Side chains at the interface of a minibinder and a DUF3077 protein

The site on this DUF3077 domain-containing protein poses a mixed chemical problem. Its helices and an adjoining loop present hydrophobic side chains among charged and polar groups, so a binder must cover the former without stranding the latter away from water. The binder here is a helical miniprotein of 84 residues. Every structure and outcome below is computed, not measured.

Target sequence: MLHPLTQNPWLIDTDRESGPVSLSHLHQLDRTRYAIQTIARMVGNSAAEPDATGSSPLDPWAITALMGGVESLCEHLGTLTEAMLDQALQAKDEGEAPNPTHNAPPSIQ

Starting binder: SPKLTDAERAAKFAEVGIKILEEEGLVKEEDLSPEEKIVIIAVMATFLAVNGDDADNFELEDISPEQKEAFRKRVLSLIAERRQ

Here is the predicted structure of the unmutated complex.
Amino acid sequence: MLHPLTQNPWLIDTDRESGPVSLSHLHQLDRTRYAIQTIARMVGNSAAEPDATGSSPLDPWAITALMGGVESLCEHLGTLTEAMLDQALQAKDEGEAPNPTHNAPPSIQ
Amino acid sequence: SPKLTDAERAAKFAEVGIKILEEEGLVKEEDLSPEEKIVIIAVMATFLAVNGDDADNFELEDISPEQKEAFRKRVLSLIAERRQ
Repeated sequence: MLHPLTQNPWLIDTDRESGPVSLSHLHQLDRTRYAIQTIARMVGNSAAEPDATGSSPLDPWAITALMGGVESLCEHLGTLTEAMLDQALQAKDEGEAPNPTHNAPPSIQ
Repeated sequence: SPKLTDAERAAKFAEVGIKILEEEGLVKEEDLSPEEKIVIIAVMATFLAVNGDDADNFELEDISPEQKEAFRKRVLSLIAERRQ
């Protein structure tokens, strides 16, 4: 730390925490992001450039179906991030207090 | 394997999705409207993501019979609702 006055005084310690993430989870996250992005582009292009499709804008039926996909993808994202957090927290707990017997945190009793 | 452009990926989603529907003989590509094809693309994208499949590198045979049936049920339900 060369200049204390240039240090970000608003940095919260929890923003600096890190934990391991598997490549499998990162790939699933990227695929979920891509699917959401694809749907958003379809809806956005329909709204911004109705003639670009060579037809009318997406009708309410199509928009509803697309948004159902986004809702499912967001549910999947929630499940995925819970799994990623559980994995990261388990690895942190094992690194700080090896747990071959699943002991209770404060007691050996 | 090479990463597909967005247009190539959408075309592949439509192609594979339509093939899944045609396997049962219940839907023909020529009877699908442009809007129905767009929805097929979106449902395929969603299913691939939820199932953990690689959107740039999947094949029709990578999709299990159970996943194909779930896809058909979803898409056919949507199409039936629209055409009602």

Each candidate makes one mutation in the incumbent, the best binder so far, and is compared with it.

Would you expect valine in place of the binder's Thr46 to loosen its modelled hold on the target?

Result: No, the predicted hold is about the same. Threonine, in helix 2, rests against the target's Leu73. The similarly shaped valine keeps that contact and adds Gly69, without evident benefit, so Thr46 stays.

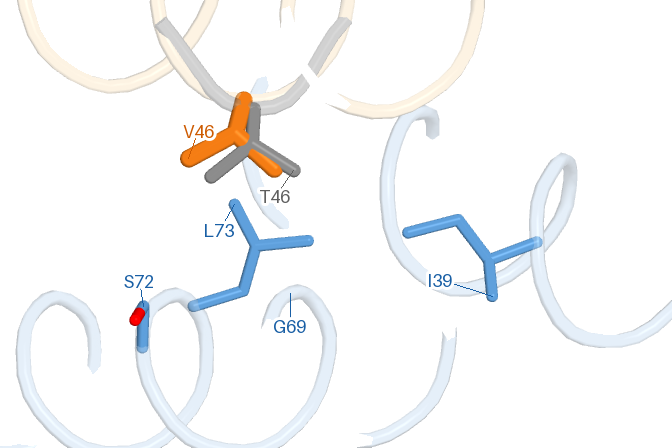
Valine (orange) in place of Thr46 (gray), with target Ile39, Gly69, Ser72 and Leu73 in blue. Here and below, any dashes link polar atoms that lie close in one sampled model; the description keeps to bonds found in a majority of the models.

Should threonine in place of Val50 leave predicted binding intact, or change it?

Result: Change it, for the worse. Val50, in helix 2, lies against the target's His76, whereas the threonine candidate cannot be placed reliably. A hydroxyl replacing a methyl probably suits this contact poorly.

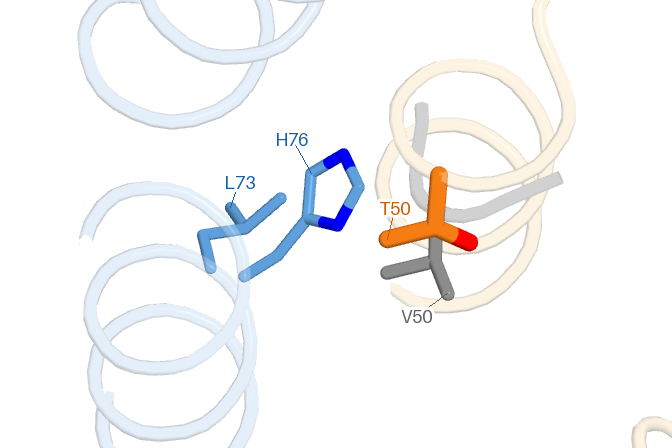
Threonine in place of Val50, with target Leu73 and His76.

What does serine in place of Thr46 do to computed affinity?

Result: It reduces it, and the docking becomes uncertain. Serine lacks the branching methyl that threonine and valine share, which suggests that the contact with target Leu73 needs that bulk.

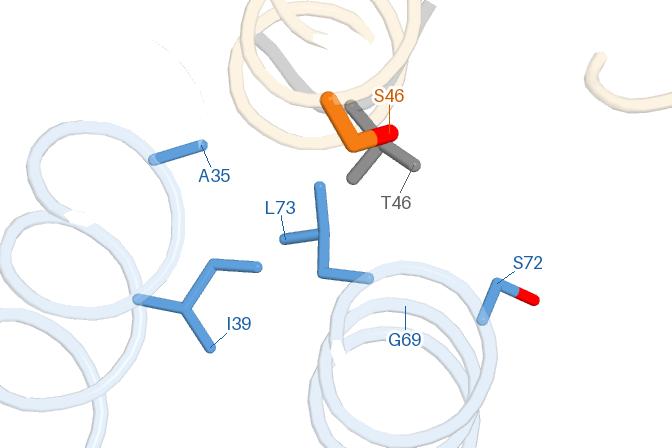
Serine in place of Thr46, with target Ala35, Ile39, Gly69, Ser72 and Leu73.

How would you summarise the consequence of proline in place of Val50?

Result: Reduced predicted binding. No dependable complex shows what becomes of the contact with target His76, but proline lacks a backbone amide hydrogen and may distort helix 2.

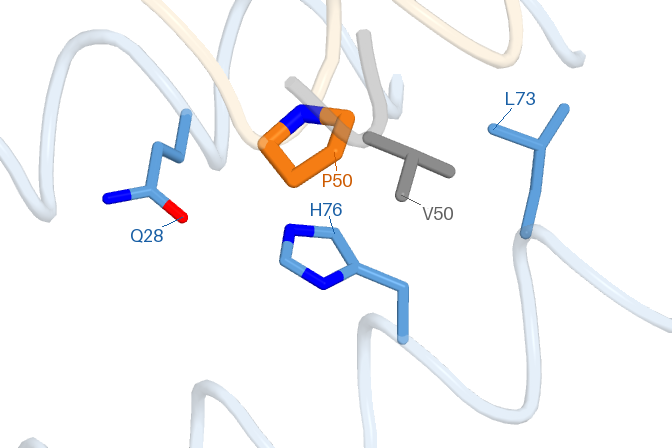
Proline in place of Val50, with target Gln28, Leu73 and His76.

By your best estimate, does methionine in place of Arg9 strengthen, weaken or preserve binding?

Result: It preserves it, by the computed estimate. Arg9, in helix 1, lies along the target's Tyr34 and hydrogen-bonds to it. Methionine keeps only the nonpolar contact, while helix 2 gains contacts with target Ala35, Met42 and Gly69. The hydrogen bond appears dispensable, but the incumbent stands.

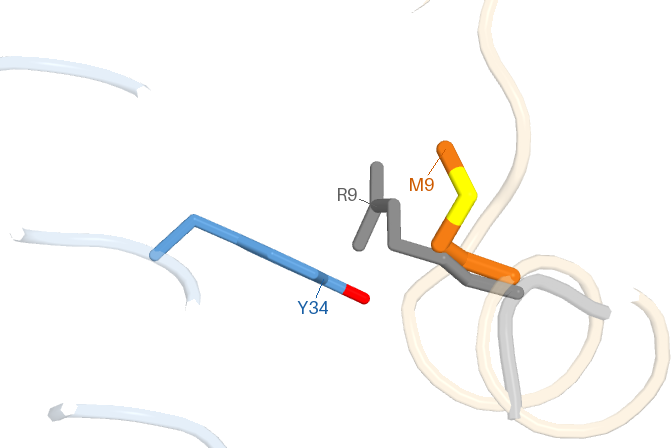
Methionine in place of Arg9, with target Tyr34.

Would you expect alanine in place of Ile79 to loosen the binder's hold?

Result: Yes, the modelled hold loosens. Ile79, in helix 3, only grazes the target's Trp61, so its contacts do not explain why the candidate has no settled placement. It may help support the binder's own fold.

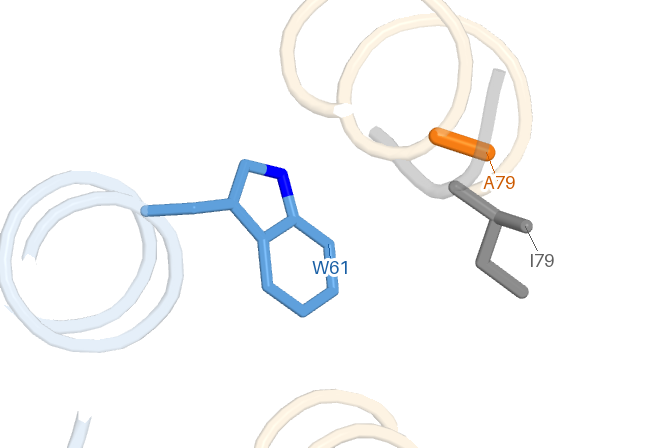
Alanine in place of Ile79, with target Trp61.

Should tyrosine in place of Val39 leave predicted binding intact, or change it?

Result: Change it, for the worse. Val39, in helix 2, nestles among the target's Trp61, Ala62 and Ala65. With tyrosine the arrangement is uncertain, plausibly because the ring is too large for that space.

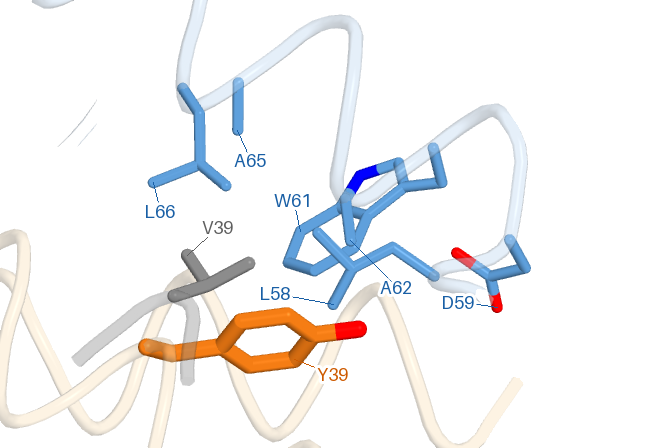
Tyrosine in place of Val39, with target residues including Trp61, Ala62 and Ala65.

What does histidine in place of Ala49 do to computed affinity?

Result: It reduces it. Ala49, in helix 2, sets its methyl against the target's Arg31. Histidine yields no trustworthy complex, perhaps because its ring crowds a close approach.

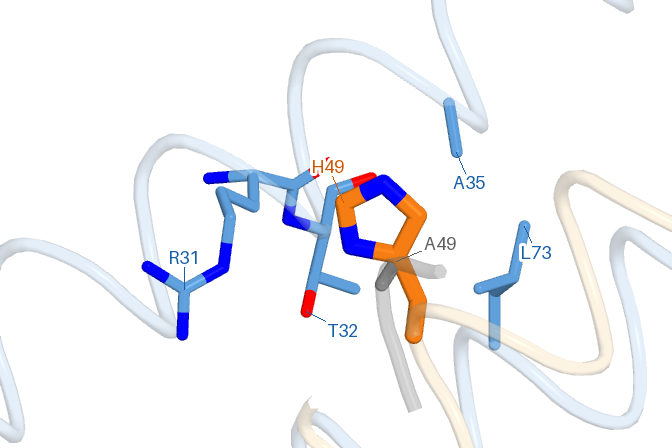
Histidine in place of Ala49, with target Arg31, Thr32, Ala35 and Leu73.

What, in brief, is the consequence of tryptophan in place of Ala49?

Result: Reduced predicted binding. An indole can stack on arginine, yet this candidate finds no clear seat where alanine meets target Arg31. Together with histidine, it suggests that room here is limited.

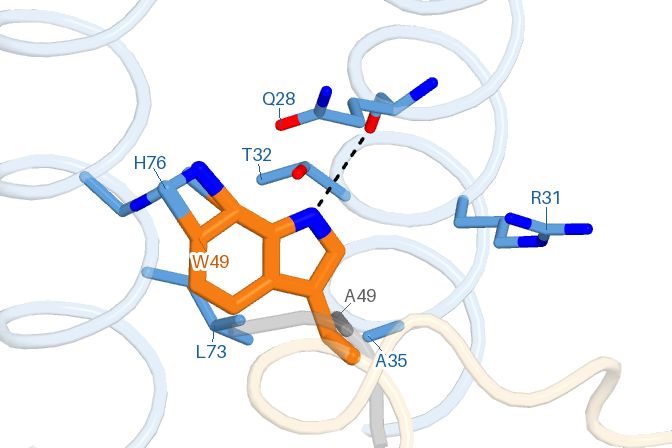
Tryptophan in place of Ala49, with target residues including Arg31, Leu73 and His76.

Would you estimate that tryptophan in place of Gly52 strengthens, weakens or preserves binding?

Result: It weakens it, by the computed estimate. Gly52, in a binder loop, hydrogen-bonds to target Arg31 through its backbone. The candidate's position is unresolved, so the reason is an inference: the loop may need glycine's small size or backbone freedom.

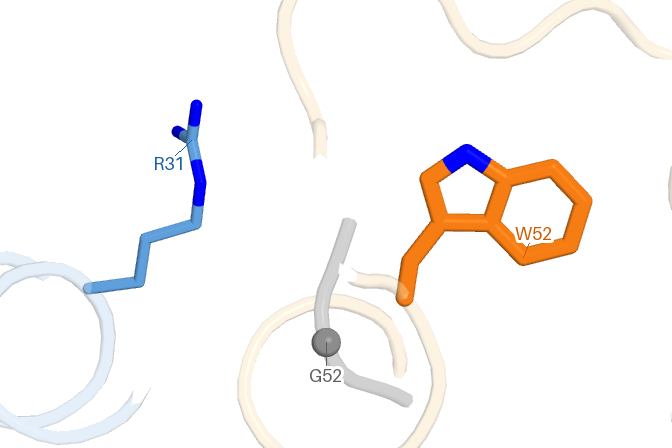
Tryptophan in place of Gly52, with target Arg31.

Would you expect isoleucine in place of Val50 to loosen the binder's hold?

Result: No, it is predicted to tighten it. Isoleucine keeps the contact with target His76 and reaches Ser72, while binder Ile38 gains target Met42 and binder Thr46 gains target Gly69. Given threonine and proline, this position seems to favor nonpolar bulk that a helix can accommodate. The Ile50 candidate replaces the starting binder as the incumbent.

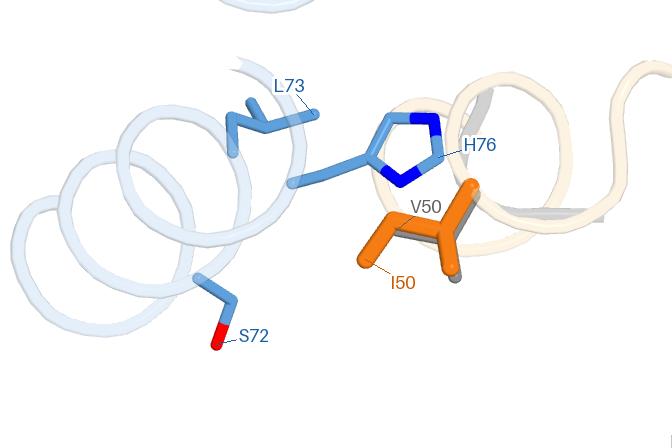
Isoleucine in place of Val50, with target Ser72, Leu73 and His76.

Should asparagine in place of the binder's Glu35 leave predicted binding intact, or change it?

Result: Change it, greatly for the better. Glu35, in helix 2, merely brushes the target's Trp61. Asparagine hydrogen-bonds to the target's loop backbone at Pro57 and Asp59 and fits against Leu58 and Ala62. Its amide can donate hydrogen bonds as well as accept them, which a carboxylate cannot, and losing the negative charge may also ease repulsion from Asp59. Asn35 joins Ile50 in the incumbent.

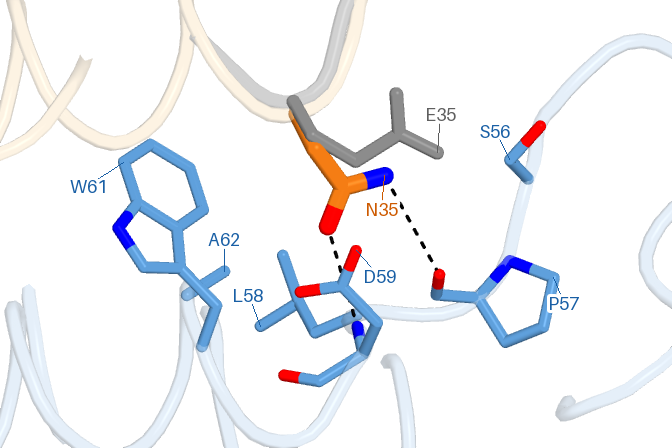
Asparagine in place of Glu35, with target residues including Pro57, Leu58, Asp59 and Ala62.

What does asparagine in place of Asp6 do to computed affinity?

Result: It reduces it. In the incumbent, Asp6 of helix 1 forms a salt bridge with target Arg41 and a hydrogen bond with Tyr34. Asparagine hardly reaches either, and binder Ile50 loses contact with target Ser72. Since the shape is nearly unchanged, the missing charge is the likely cause.

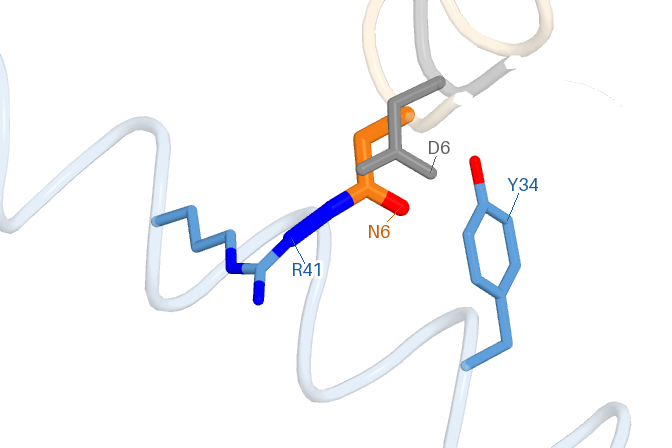
Asparagine in place of Asp6, with target Tyr34 and Arg41.

How would you summarise the consequence of leucine in place of Arg82?

Result: Greatly reduced predicted binding. Arg82, in helix 3, pairs with the target's Asp59 and lies against Trp61. The leucine candidate has no reliable bound structure, probably because a shorter, uncharged side chain cannot replace that salt bridge.

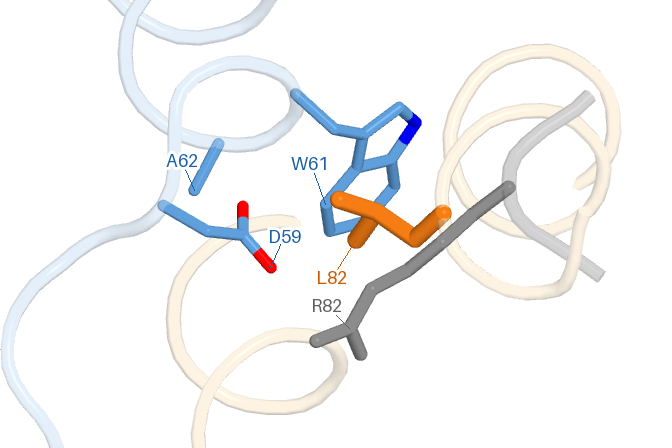
Leucine in place of Arg82, laid onto the incumbent's pose, with target Asp59, Trp61 and Ala62.

By your best estimate, does asparagine in place of Asp54 strengthen, weaken or preserve binding?

Result: It preserves it, by the computed estimate. Either residue at this loop position only skims target Arg31, although the neighboring binder Ala55 now meets that arginine. This peripheral charge seems to matter little, and the mutation is not kept.

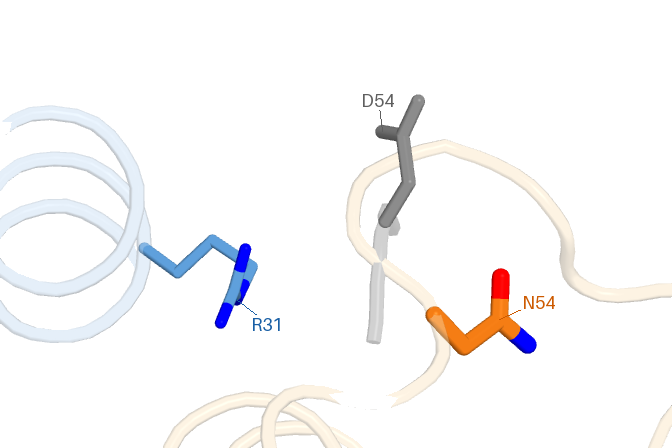
Asparagine in place of Asp54, with target Arg31.

Would you expect alanine in place of Arg9 to loosen the binder's hold?

Result: No, the modelled hold is essentially unchanged. In this incumbent Arg9 simply leans on target Tyr34, and alanine does too. Binder Ile50 also gains target Leu73, and binder Asp54 gains target Ser24. As with methionine, the charge looks unnecessary, but with no advantage to the mutation, Arg9 remains.

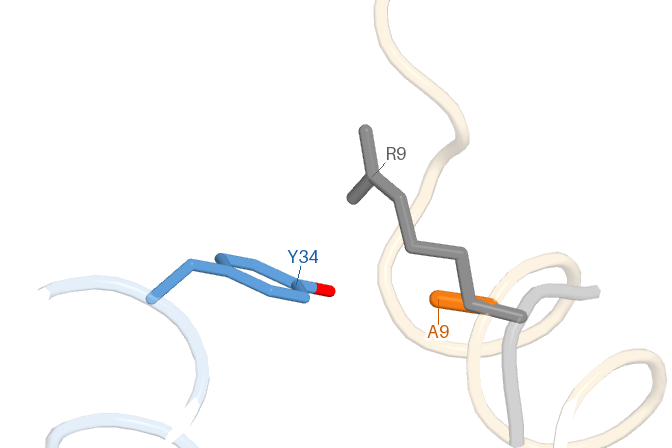
Alanine in place of Arg9, with target Tyr34.

Should tyrosine in place of Asn35 leave predicted binding intact, or change it?

Result: Change it, much for the worse, and no convincing complex emerges. Tyrosine is probably too large for the space beside target Leu58 and Ala62 and, like glutamate, lacks the amide that bonds to the backbone of Pro57 and Asp59.

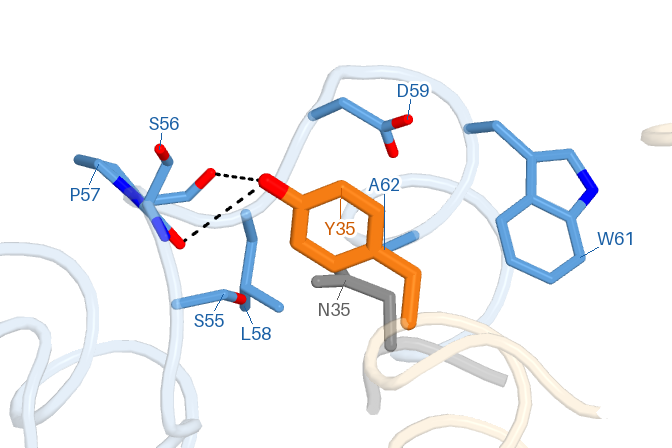
Tyrosine in place of Asn35, with target residues including Pro57, Leu58, Asp59 and Ala62.

What does aspartate in place of Ala10 do to computed affinity?

Result: It raises it. Ala10, in helix 1, makes no lasting contact with the target, whereas aspartate forms a salt bridge with its Arg41. Binder Asp6 keeps its own bridge and now also presses against that arginine. A guanidinium can engage several carboxylates at once, which plausibly explains the gain, and Asp10 is carried forward.

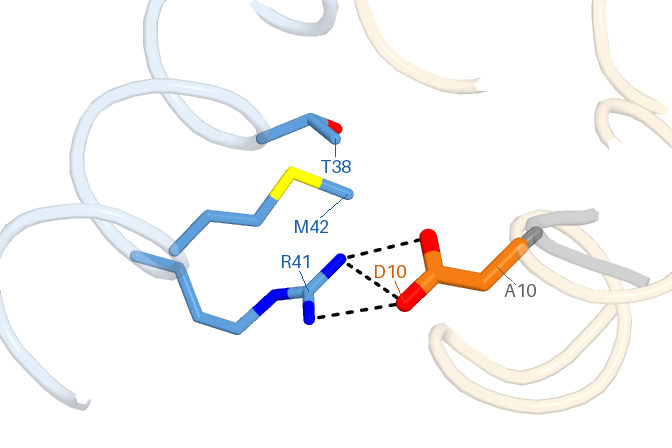
Aspartate in place of Ala10, with target Thr38, Arg41 and Met42.

The best design of the series differs from the start by Asp10, Asn35 and Ile50. Its interface is modelled with confidence, and it is predicted to bind far better than the starting binder.

Final binder: SPKLTDAERDAKFAEVGIKILEEEGLVKEEDLSPNEKIVIIAVMATFLAINGDDADNFELEDISPEQKEAFRKRVLSLIAERRQ

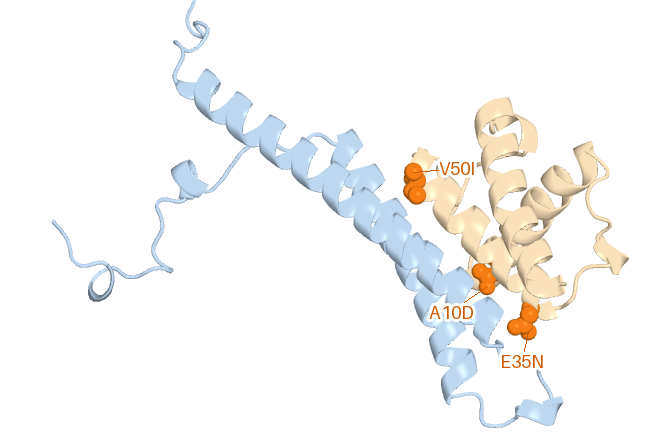
The final complex, with the target pale blue, the binder pale orange and the side chains of Asp10, Asn35 and Ile50 as orange spheres.

The predictions favor a closely fitted, largely nonpolar face on helix 2. Binder Ile38, Val39, Ile41 and Ala42 cover the target's patch around Ile39, Met42, Leu58, Trp61 and Leu66, though of these only Val39 is varied here. Farther along the binder, they favor threonine or valine at 46, a small alanine at 49, isoleucine at 50 and glycine in the loop at 52.

Around that face, they favor matched polar partners: asparagine at 35 for the target's loop backbone, aspartates at 6 and 10 for its Arg41, and arginine at 82 for its Asp59 and Trp61. Binder positions 9 and 54 tolerate the mutations tried. The predictions argue against aromatic rings at 35, 39, 49 and 52, trimming the side chain at 46 or 79, threonine or proline at 50, and removing the charge at 6 or 82.